# Designing a minibinder for a Spiroplasma NifU family protein

The target is the SUF system NifU family Fe-S cluster assembly protein from Spiroplasma.

Target sequence: MNSLIKDNNYYRQIIVDHYSNPINKGILKTKESLTFHHYSNSCVDDFYFEITFNKNVVANAKFEGIGCAISTASIDIFASLIINKTIAEVLTINENYQNMLAAKKYQENILEDLLAFKNVLKQPNRIRCALIISESINEILLVKQGKK

Starting binder: NIIDSFFREFGDDGNPDSLIRKILITIHKIYSLYEFMVEDFAIDGPTEEDIEYFIGKLLDLIEELIILIKKLLQ

Predicted starting complex, target first:
Amino acid sequence: MNSLIKDNNYYRQIIVDHYSNPINKGILKTKESLTFHHYSNSCVDDFYFEITFNKNVVANAKFEGIGCAISTASIDIFASLIINKTIAEVLTINENYQNMLAAKKYQENILEDLLAFKNVLKQPNRIRCALIISESINEILLVKQGKK
Amino acid sequence: NIIDSFFREFGDDGNPDSLIRKILITIHKIYSLYEFMVEDFAIDGPTEEDIEYFIGKLLDLIEELIILIKKLLQ
């Protein structure tokens, strides 16, 4: 009981913290960076994502933009999680994140603070906000891997 | 180039246009944080600690907004 209440309280606070004081805001635009611009007709979310690579490893992940608390916090948390990960590890993290938001089986341990968005399943109109970062990462990785 | 100008605010250079952008961004942050609070608390009721934490963050943003407005009006 205490861990369930603490986990819910903990996740509320980290969403607020990552929204109000994000760690990864501020695009750097280096030679090894790739960017993606997300915008939506159905919500106010408008973000630029930047991933900087050292070969096949994420050296940095940054964003700029404005949107709701869920989209902003998921972007900032995801950006922190993928630093120092290989492309293969990022794809695995992203697949499990998408599975969580689709109510499918996933590995909780690799999602870390992204577990804060588990309750978004109870807010169907906010699931799209939580998926913005996942879609943007897929687009950047397709470019990085020469598939786009 | 509207999106670039809206999001280019990285520092405070004292320019009235950049202050207005910071004010608008801070107003948006206050509204979006309030909106999250209302929607999230409706799913699982908040604890007293949750309420205190959210109110504290809202007050921080309101204080930031007041500082920006004072700079604009000087």

All structures and binding effects here come from predicted complexes and computed assessments of their interfaces, not from measurement.

## Variant 1

Swapping the binder's Arg8 to Lys, Asp40 to Gln and Asp50 to Thr is predicted to improve binding, and this variant becomes the incumbent, the design to beat. Both aspartates give up salt bridges to the target's Arg12. Gln40 instead hydrogen bonds to that arginine and to target Gln123, while Thr50 only grazes target Asn9. Position 8 has no steady contact either way. Glutamine's longer reach may help, but the three swaps are not tested separately.

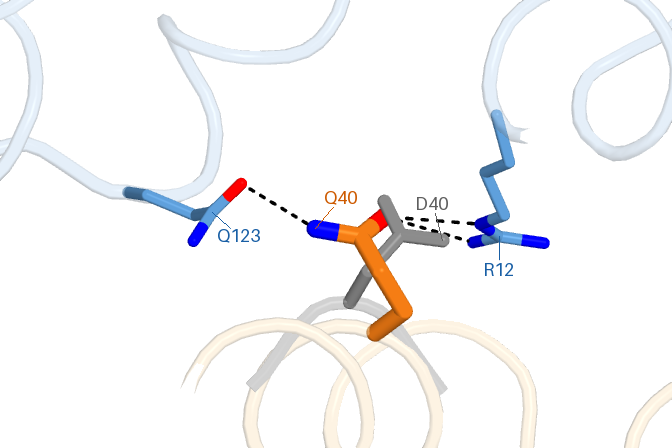
Asp40 to Gln, with the old side chain in gray, the new one in orange, and target Arg12 and Gln123 in blue. Here and below, any dashes link polar atoms that lie close in one sampled model; a bond that most other predictions lack is treated as absent in the text.

## Variant 2

With Phe6 to Ile, Phe10 to Leu, Gln40 to Glu and Phe54 to Met, predicted binding is essentially unchanged, so the incumbent stays. Glu40 forms salt bridges with target Arg12 and Arg126, but the binder's Glu35 loses its own bridge to Arg126. Ile6 and Met54 remain against the target, whereas Leu10 loses the old ring's contacts with target Lys25 and Glu64. Gains and losses may cancel.

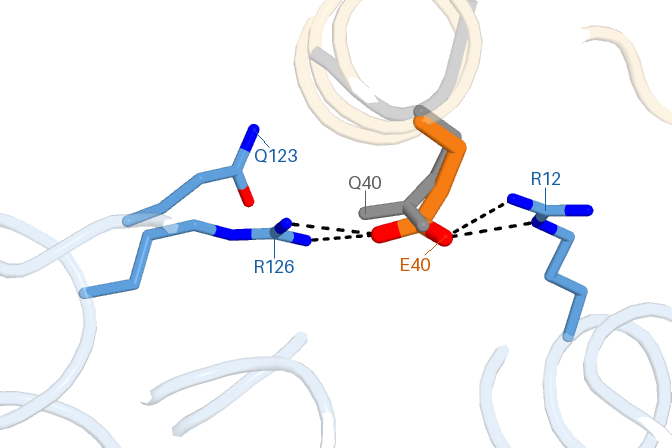
Gln40 to Glu beside target Arg12, Gln123 and Arg126.

## Variant 3

Phe7 to Lys, Phe10 to Met and Phe36 to Val are together predicted to impair binding severely and are discarded. The variant cannot be placed reliably on the target, leaving only the old contacts as clues. In the incumbent, Phe36 on helix 2 fills a hydrophobic patch of target Ile15, Val16, Ala69 and Ile70. Valine is probably too short to cover it, though losing the helix 1 rings may also matter.

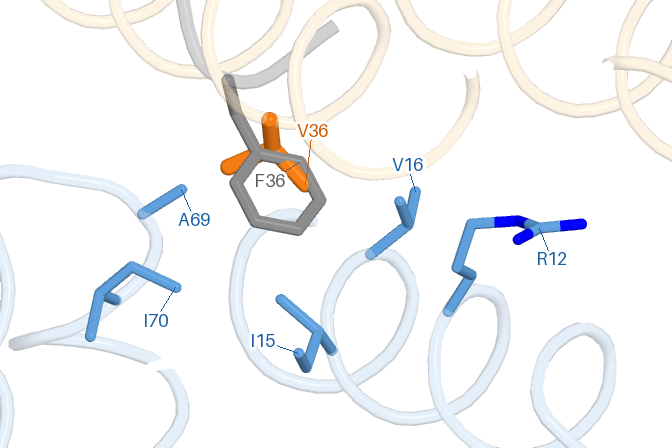
Phe36 to Val among target Arg12, Ile15, Val16, Ala69 and Ile70.

## Variant 4

Swapping His28 to Tyr on helix 2 leaves predicted binding about level, and histidine stays. Tyrosine still touches target Val44 and Gly67 but lacks histidine's hydrogen bond to the Gly67 backbone and its contact with target Ile66. The binder also shifts, bringing its Phe7 against Ile66, which may compensate.

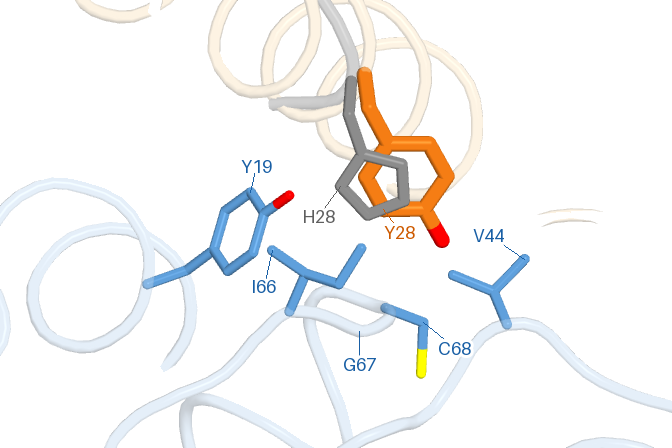
His28 to Tyr near target Val44, Ile66 and Gly67.

## Variant 5

The combination of Phe10 to Tyr, Glu39 to Lys, Gln40 to Glu and Lys57 to Arg underperforms badly in silico and is dropped. No dependable binding arrangement emerges. The incumbent's Glu39 hydrogen bonds to target Gln123 and pairs with target Arg126, so lysine there would turn attraction into repulsion. That reversal is the leading suspect, since Glu40 is tolerated in variant 2 and the other swaps are conservative.

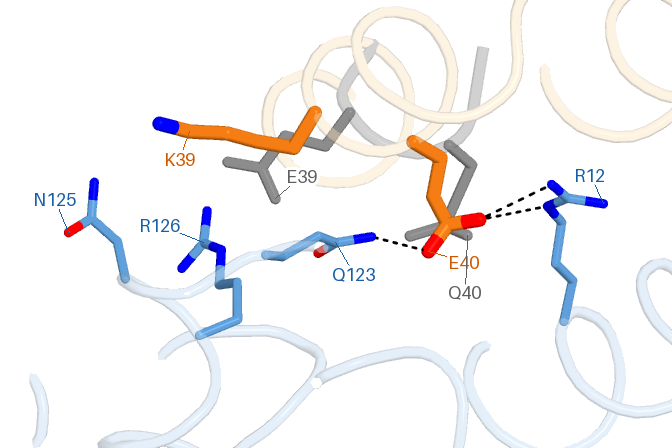
Gln40 to Glu and Glu39 to Lys with target Arg12, Gln123, Asn125 and Arg126.

## Variant 6

After Phe6 to Tyr, Glu39 to Asp and Thr50 to Arg, predicted binding is sharply reduced, and the incumbent stands. The shorter Asp39 keeps the salt bridge to target Arg126 but loses the hydrogen bond to target Gln123. Arg50 on helix 3 brings a positive charge close to the target's Arg12, a likely source of repulsion. Helix 1 also sheds contacts, including those of position 6. Any of these could contribute.

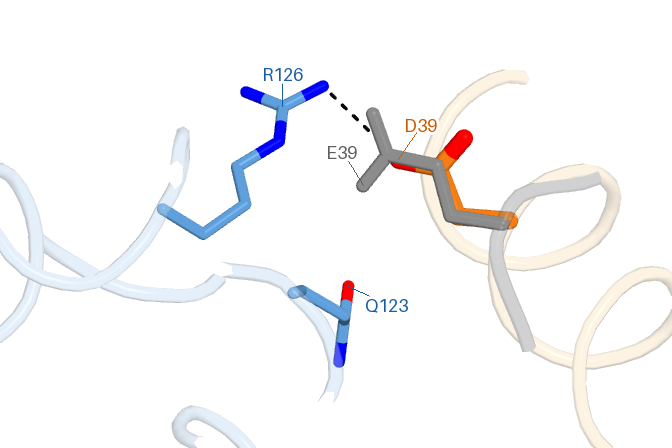
Glu39 to Asp beside target Gln123 and Arg126.

## Variant 7

On its own, Phe6 to Trp makes little difference to predicted binding and is not kept. Phenylalanine rests against target Glu64 and Gly65, and tryptophan against Gly65 and Ile66. This helix 1 position seems to accept a larger ring without profiting from it.

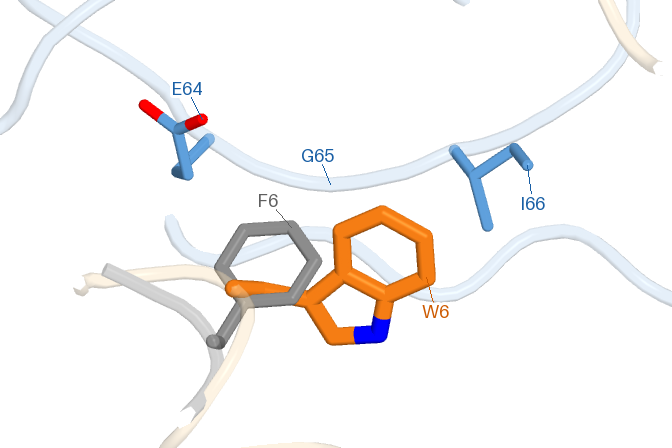
Phe6 to Trp alongside target Glu64, Gly65 and Ile66.

## Variant 8

Ile43 to Asp, at the end of helix 2, roughly matches the incumbent in silico, so isoleucine remains. Aspartate trades contact with target Gln123 for a salt bridge to target Lys122. Meanwhile, the binder's Glu39 and Gln40 lose their hydrogen bonds to Gln123, which may offset the new charge pair.

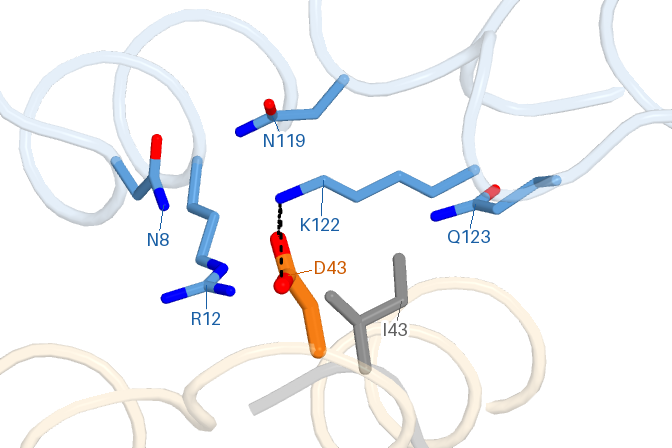
Ile43 to Asp near target Asn119, Lys122 and Gln123.

## Variant 9

Trimming Ile3 to Val leaves predicted binding about the same, and the swap is set aside. The shorter side chain no longer reaches target Tyr48, suggesting that this contact near the start of helix 1 contributes little.

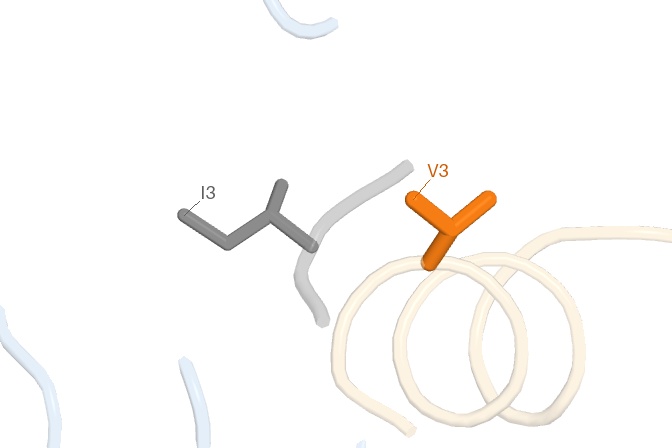
Ile3 to Val, with the old binder laid onto the new pose and no target residue close enough to draw.

## Variant 10

Phe7 to Trp, Lys29 to Ile and Asp44 to His are predicted to impair binding greatly, and none is retained. The variant's placement is too uncertain to read new contacts. In the incumbent, Phe7 touches target Ile27 and Glu64, while Lys29 lies against target Tyr19 and hydrogen bonds to the backbone of target Ser20. Asp44, in the loop after helix 2, hydrogen bonds to target Asn8 and pairs with target Arg12. Histidine cannot supply that negative charge, which is one plausible cause among several.

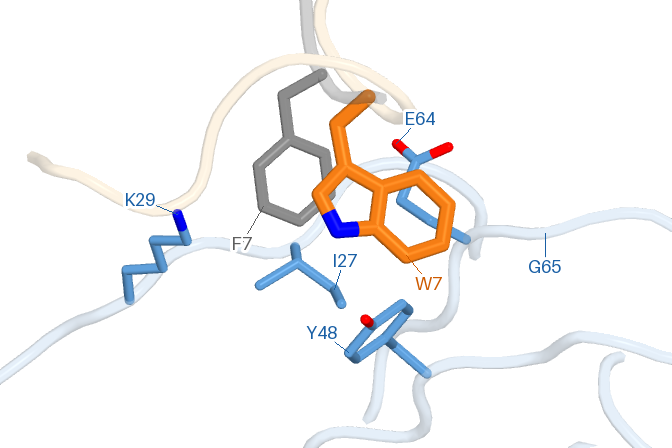
Phe7 to Trp, laid onto the earlier design's pose, near target Ile27, Tyr48 and Glu64.

## Variant 11

With Tyr53 to Phe on helix 3, predicted binding is improved, giving a new incumbent. Removing the hydroxyl costs a hydrogen bond to target Asp17, but the ring stays against target Gln13 and Val16. Elsewhere, the binder's Thr47 gains a backbone hydrogen bond to target Asn9, while Gln40 loses its bond to target Gln123. This swap is isolated and earns the credit, perhaps because a plain nonpolar ring settles better beside Val16.

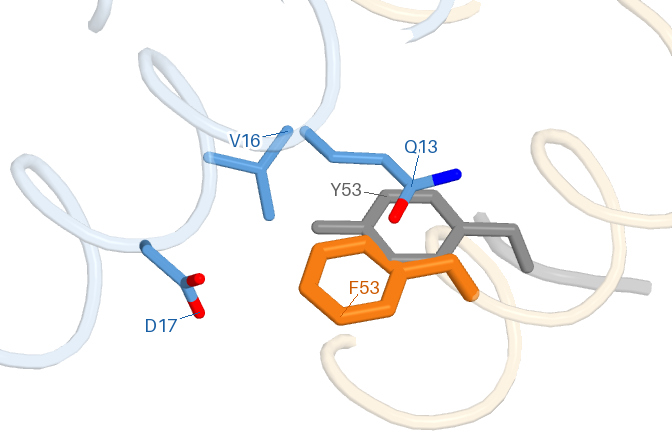
Tyr53 to Phe with target Gln13, Val16 and Asp17.

## Variant 12

A variant carrying Phe6 to Ile, Gln40 to Glu, Ile43 to Gln and Gln74 to Ser underperforms heavily in silico and is discarded. Gln43 still touches target Gln123 but loses isoleucine's contacts with target Asn119 and Lys122. Glu40 bonds to target Arg12 and Gln123, while the binder's Glu39 loses its bond to Gln123 and Glu35 its bridge to target Arg126. Positions 6 and 74 have no steady contacts. Because Ile6, Glu40 and a polar residue 43 are each tolerated in earlier variants, the cost may lie in the combination.

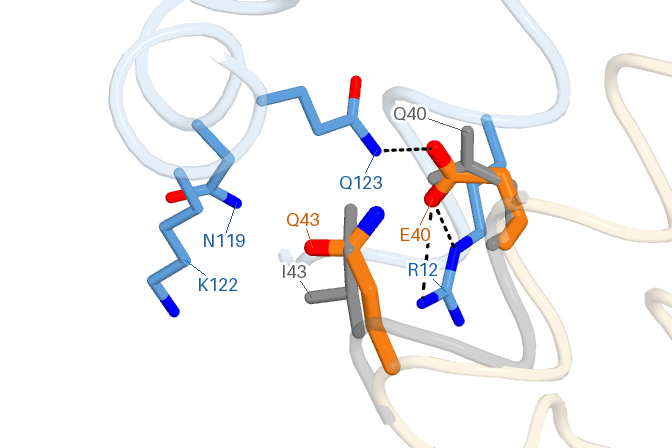
Ile43 to Gln and Gln40 to Glu near target Arg12, Asn119, Lys122 and Gln123.

## Variant 13

Swapping His28 to Glu, Phe36 to Asn and Phe53 to Trp greatly reduces predicted binding, so the incumbent holds. The model finds no trustworthy fit. Small, polar asparagine seems a poor match for the target's hydrophobic patch of Ile15, Val16, Ala69 and Ile70, echoing variant 3. Still, a charge beside target Val44 and Ile66, or a bulkier ring against Val16, could share the blame.

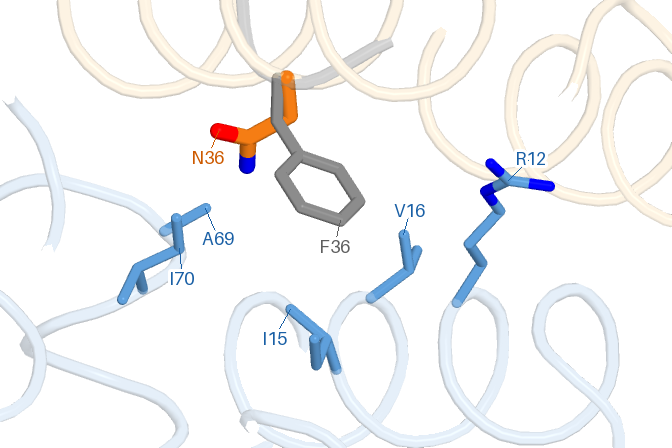
Phe36 to Asn, laid onto the earlier design's pose, among target Ile15, Val16, Ala69 and Ile70.

## Variant 14

With Gly11 to Leu, Thr47 to Ser, Phe54 to Met and Leu61 to Phe, the variant outperforms the incumbent in silico and replaces it. Previously idle positions join the interface: Leu11 on helix 1 reaches target Ile66, and Phe61 on helix 3 meets target Tyr19 and Ser20. Ser47 preserves the backbone hydrogen bond to target Asn9, and Met54 stays on target Val16 while leaving Arg12. The added hydrophobic contact is the likeliest benefit, although no swap is isolated.

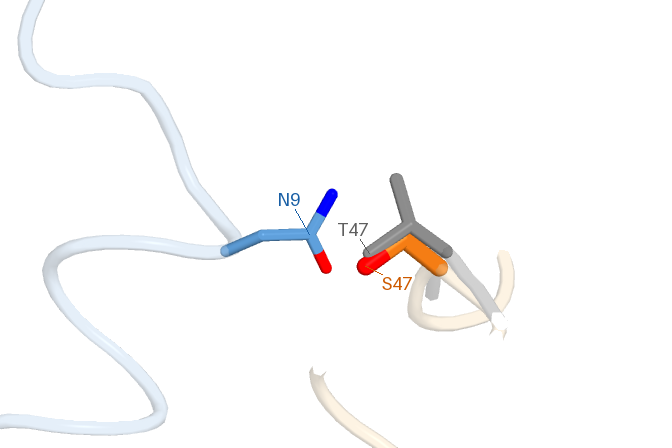
Thr47 to Ser beside target Asn9.

## Variant 15

Arg21 to Tyr leaves predicted binding effectively unchanged and is not adopted. Neither side chain makes steady contact with the target from this helix 2 position, which probably explains the indifference.

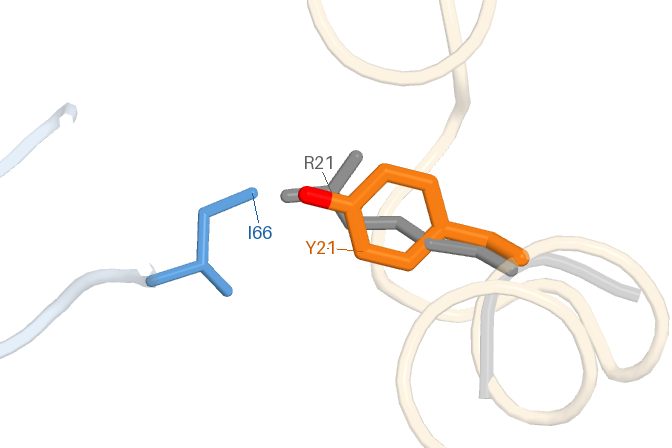
Arg21 to Tyr with target Ile66.

## Variant 16

Together, Lys8 to Leu, Asp44 to Ile, Lys57 to Asn and Phe61 to Tyr are predicted to impair binding substantially and are rejected. The binder shifts on the target. Leu8 loses lysine's contacts with target Tyr39, Ser40 and Asn41, and Tyr61 no longer touches target Tyr19. Ile44 still meets target Asn8 and Arg12 but forfeits the hydrogen bond and salt bridge. Asn57 hydrogen bonds to target Ser20 in place of pairing with target Asp17. The lost charge pairs plausibly account for part of the drop.

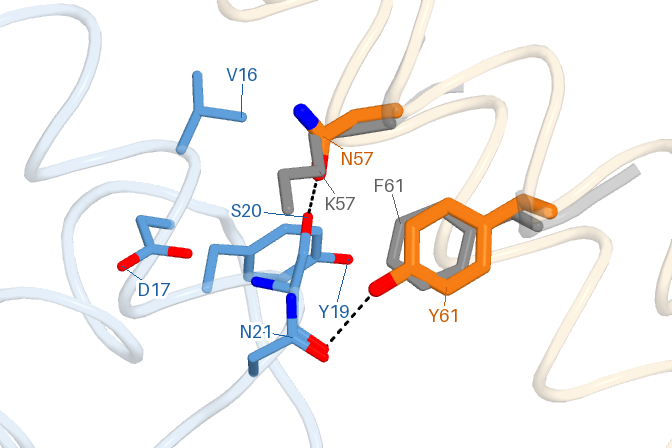
Lys57 to Asn and Phe61 to Tyr near target Val16, Asp17, Tyr19 and Ser20.

## Variant 17

Following Leu11 to Ala, Asp44 to Ile, Ser47 to Tyr and Glu49 to Thr, predicted binding is far lower, and the incumbent is kept. The complex is too uncertain to interpret. Alanine probably falls short of target Ile66, and tyrosine may crowd the loop near target Asn9, while the old Glu49 only brushes target Gln13. As in variants 10 and 16, a large drop accompanies the removal of Asp44 and its pairing with target Arg12, always alongside other swaps.

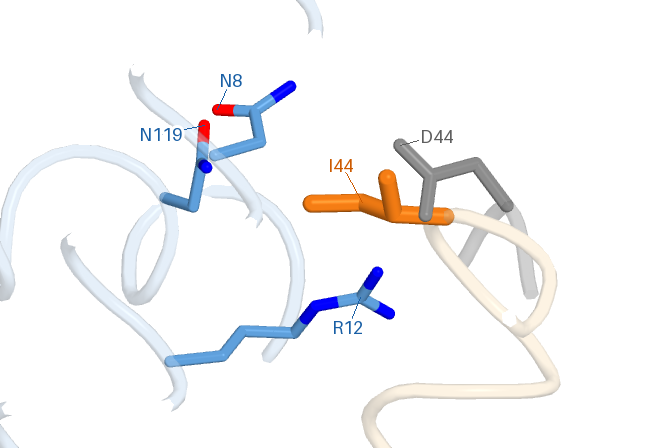
Asp44 to Ile with target Asn8, Arg12 and Asn119.

## Variant 18

Asp4 to Glu, Phe41 to Tyr, Glu48 to Asp and Ile67 to Ala leave the design on a par with the incumbent in silico and are not carried forward. None of these binder positions steadily touches the target before or after, consistent with the flat result.

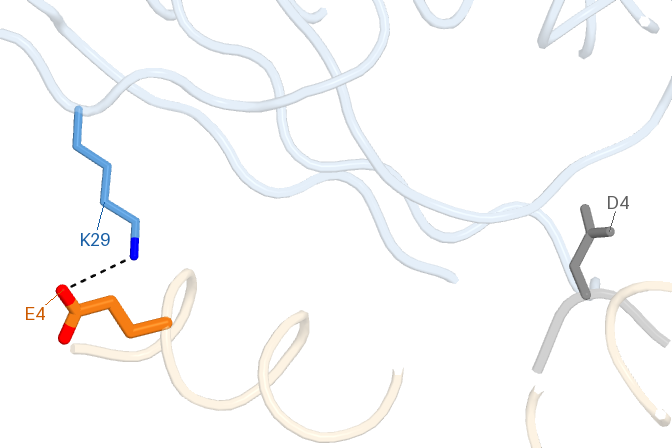
Asp4 to Glu with target Lys29, the old binder laid onto the new pose.

## What this target wants from a binder

The best design is variant 14, whose interface is confidently modelled and whose predicted binding far exceeds that of the start. It carries Arg8 to Lys, Gly11 to Leu, Asp40 to Gln, Thr47 to Ser, Asp50 to Thr, Tyr53 to Phe, Phe54 to Met and Leu61 to Phe.

Final binder: NIIDSFFKEFLDDGNPDSLIRKILITIHKIYSLYEFMVEQFAIDGPSEETIEFMIGKLLDFIEELIILIKKLLQ

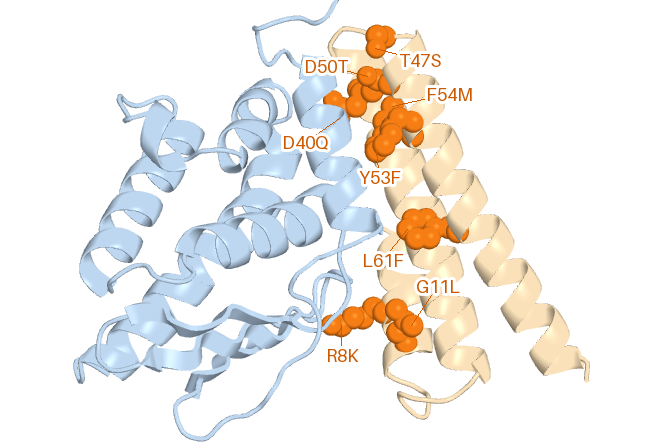
The whole final complex, with the target pale blue, the binder pale orange and side chains that differ from the start as orange spheres.

The predictions favor a hydrophobic center, with the binder's Phe36 on target Ile15, Val16, Ala69 and Ile70, and its Leu33, Phe53 and Met54 gathered around Val16. Nonpolar side chains extend the interface, Leu11 to target Ile66 and Phe61 to target Tyr19. Among the retained swaps, only Phe53 shows its benefit in isolation.

Around that center, they favor complementary charges: acids at binder positions 35 and 39 for target Arg126, Asp44 for target Arg12, and Lys57 for target Asp17. The binder's neutral Gln40 and Thr50 flank Arg12, and its Lys8 hydrogen bonds to the backbone of target Ser40.

Judging from combined swaps, the predictions disfavor small or polar residues at binder position 36, positive charges at 39 or 50 facing the target's arginines, and loss of the charges at 44 or 57. Binder positions 3, 4, 21, 41, 48 and 67 tolerate the swaps tried, with no predicted gain.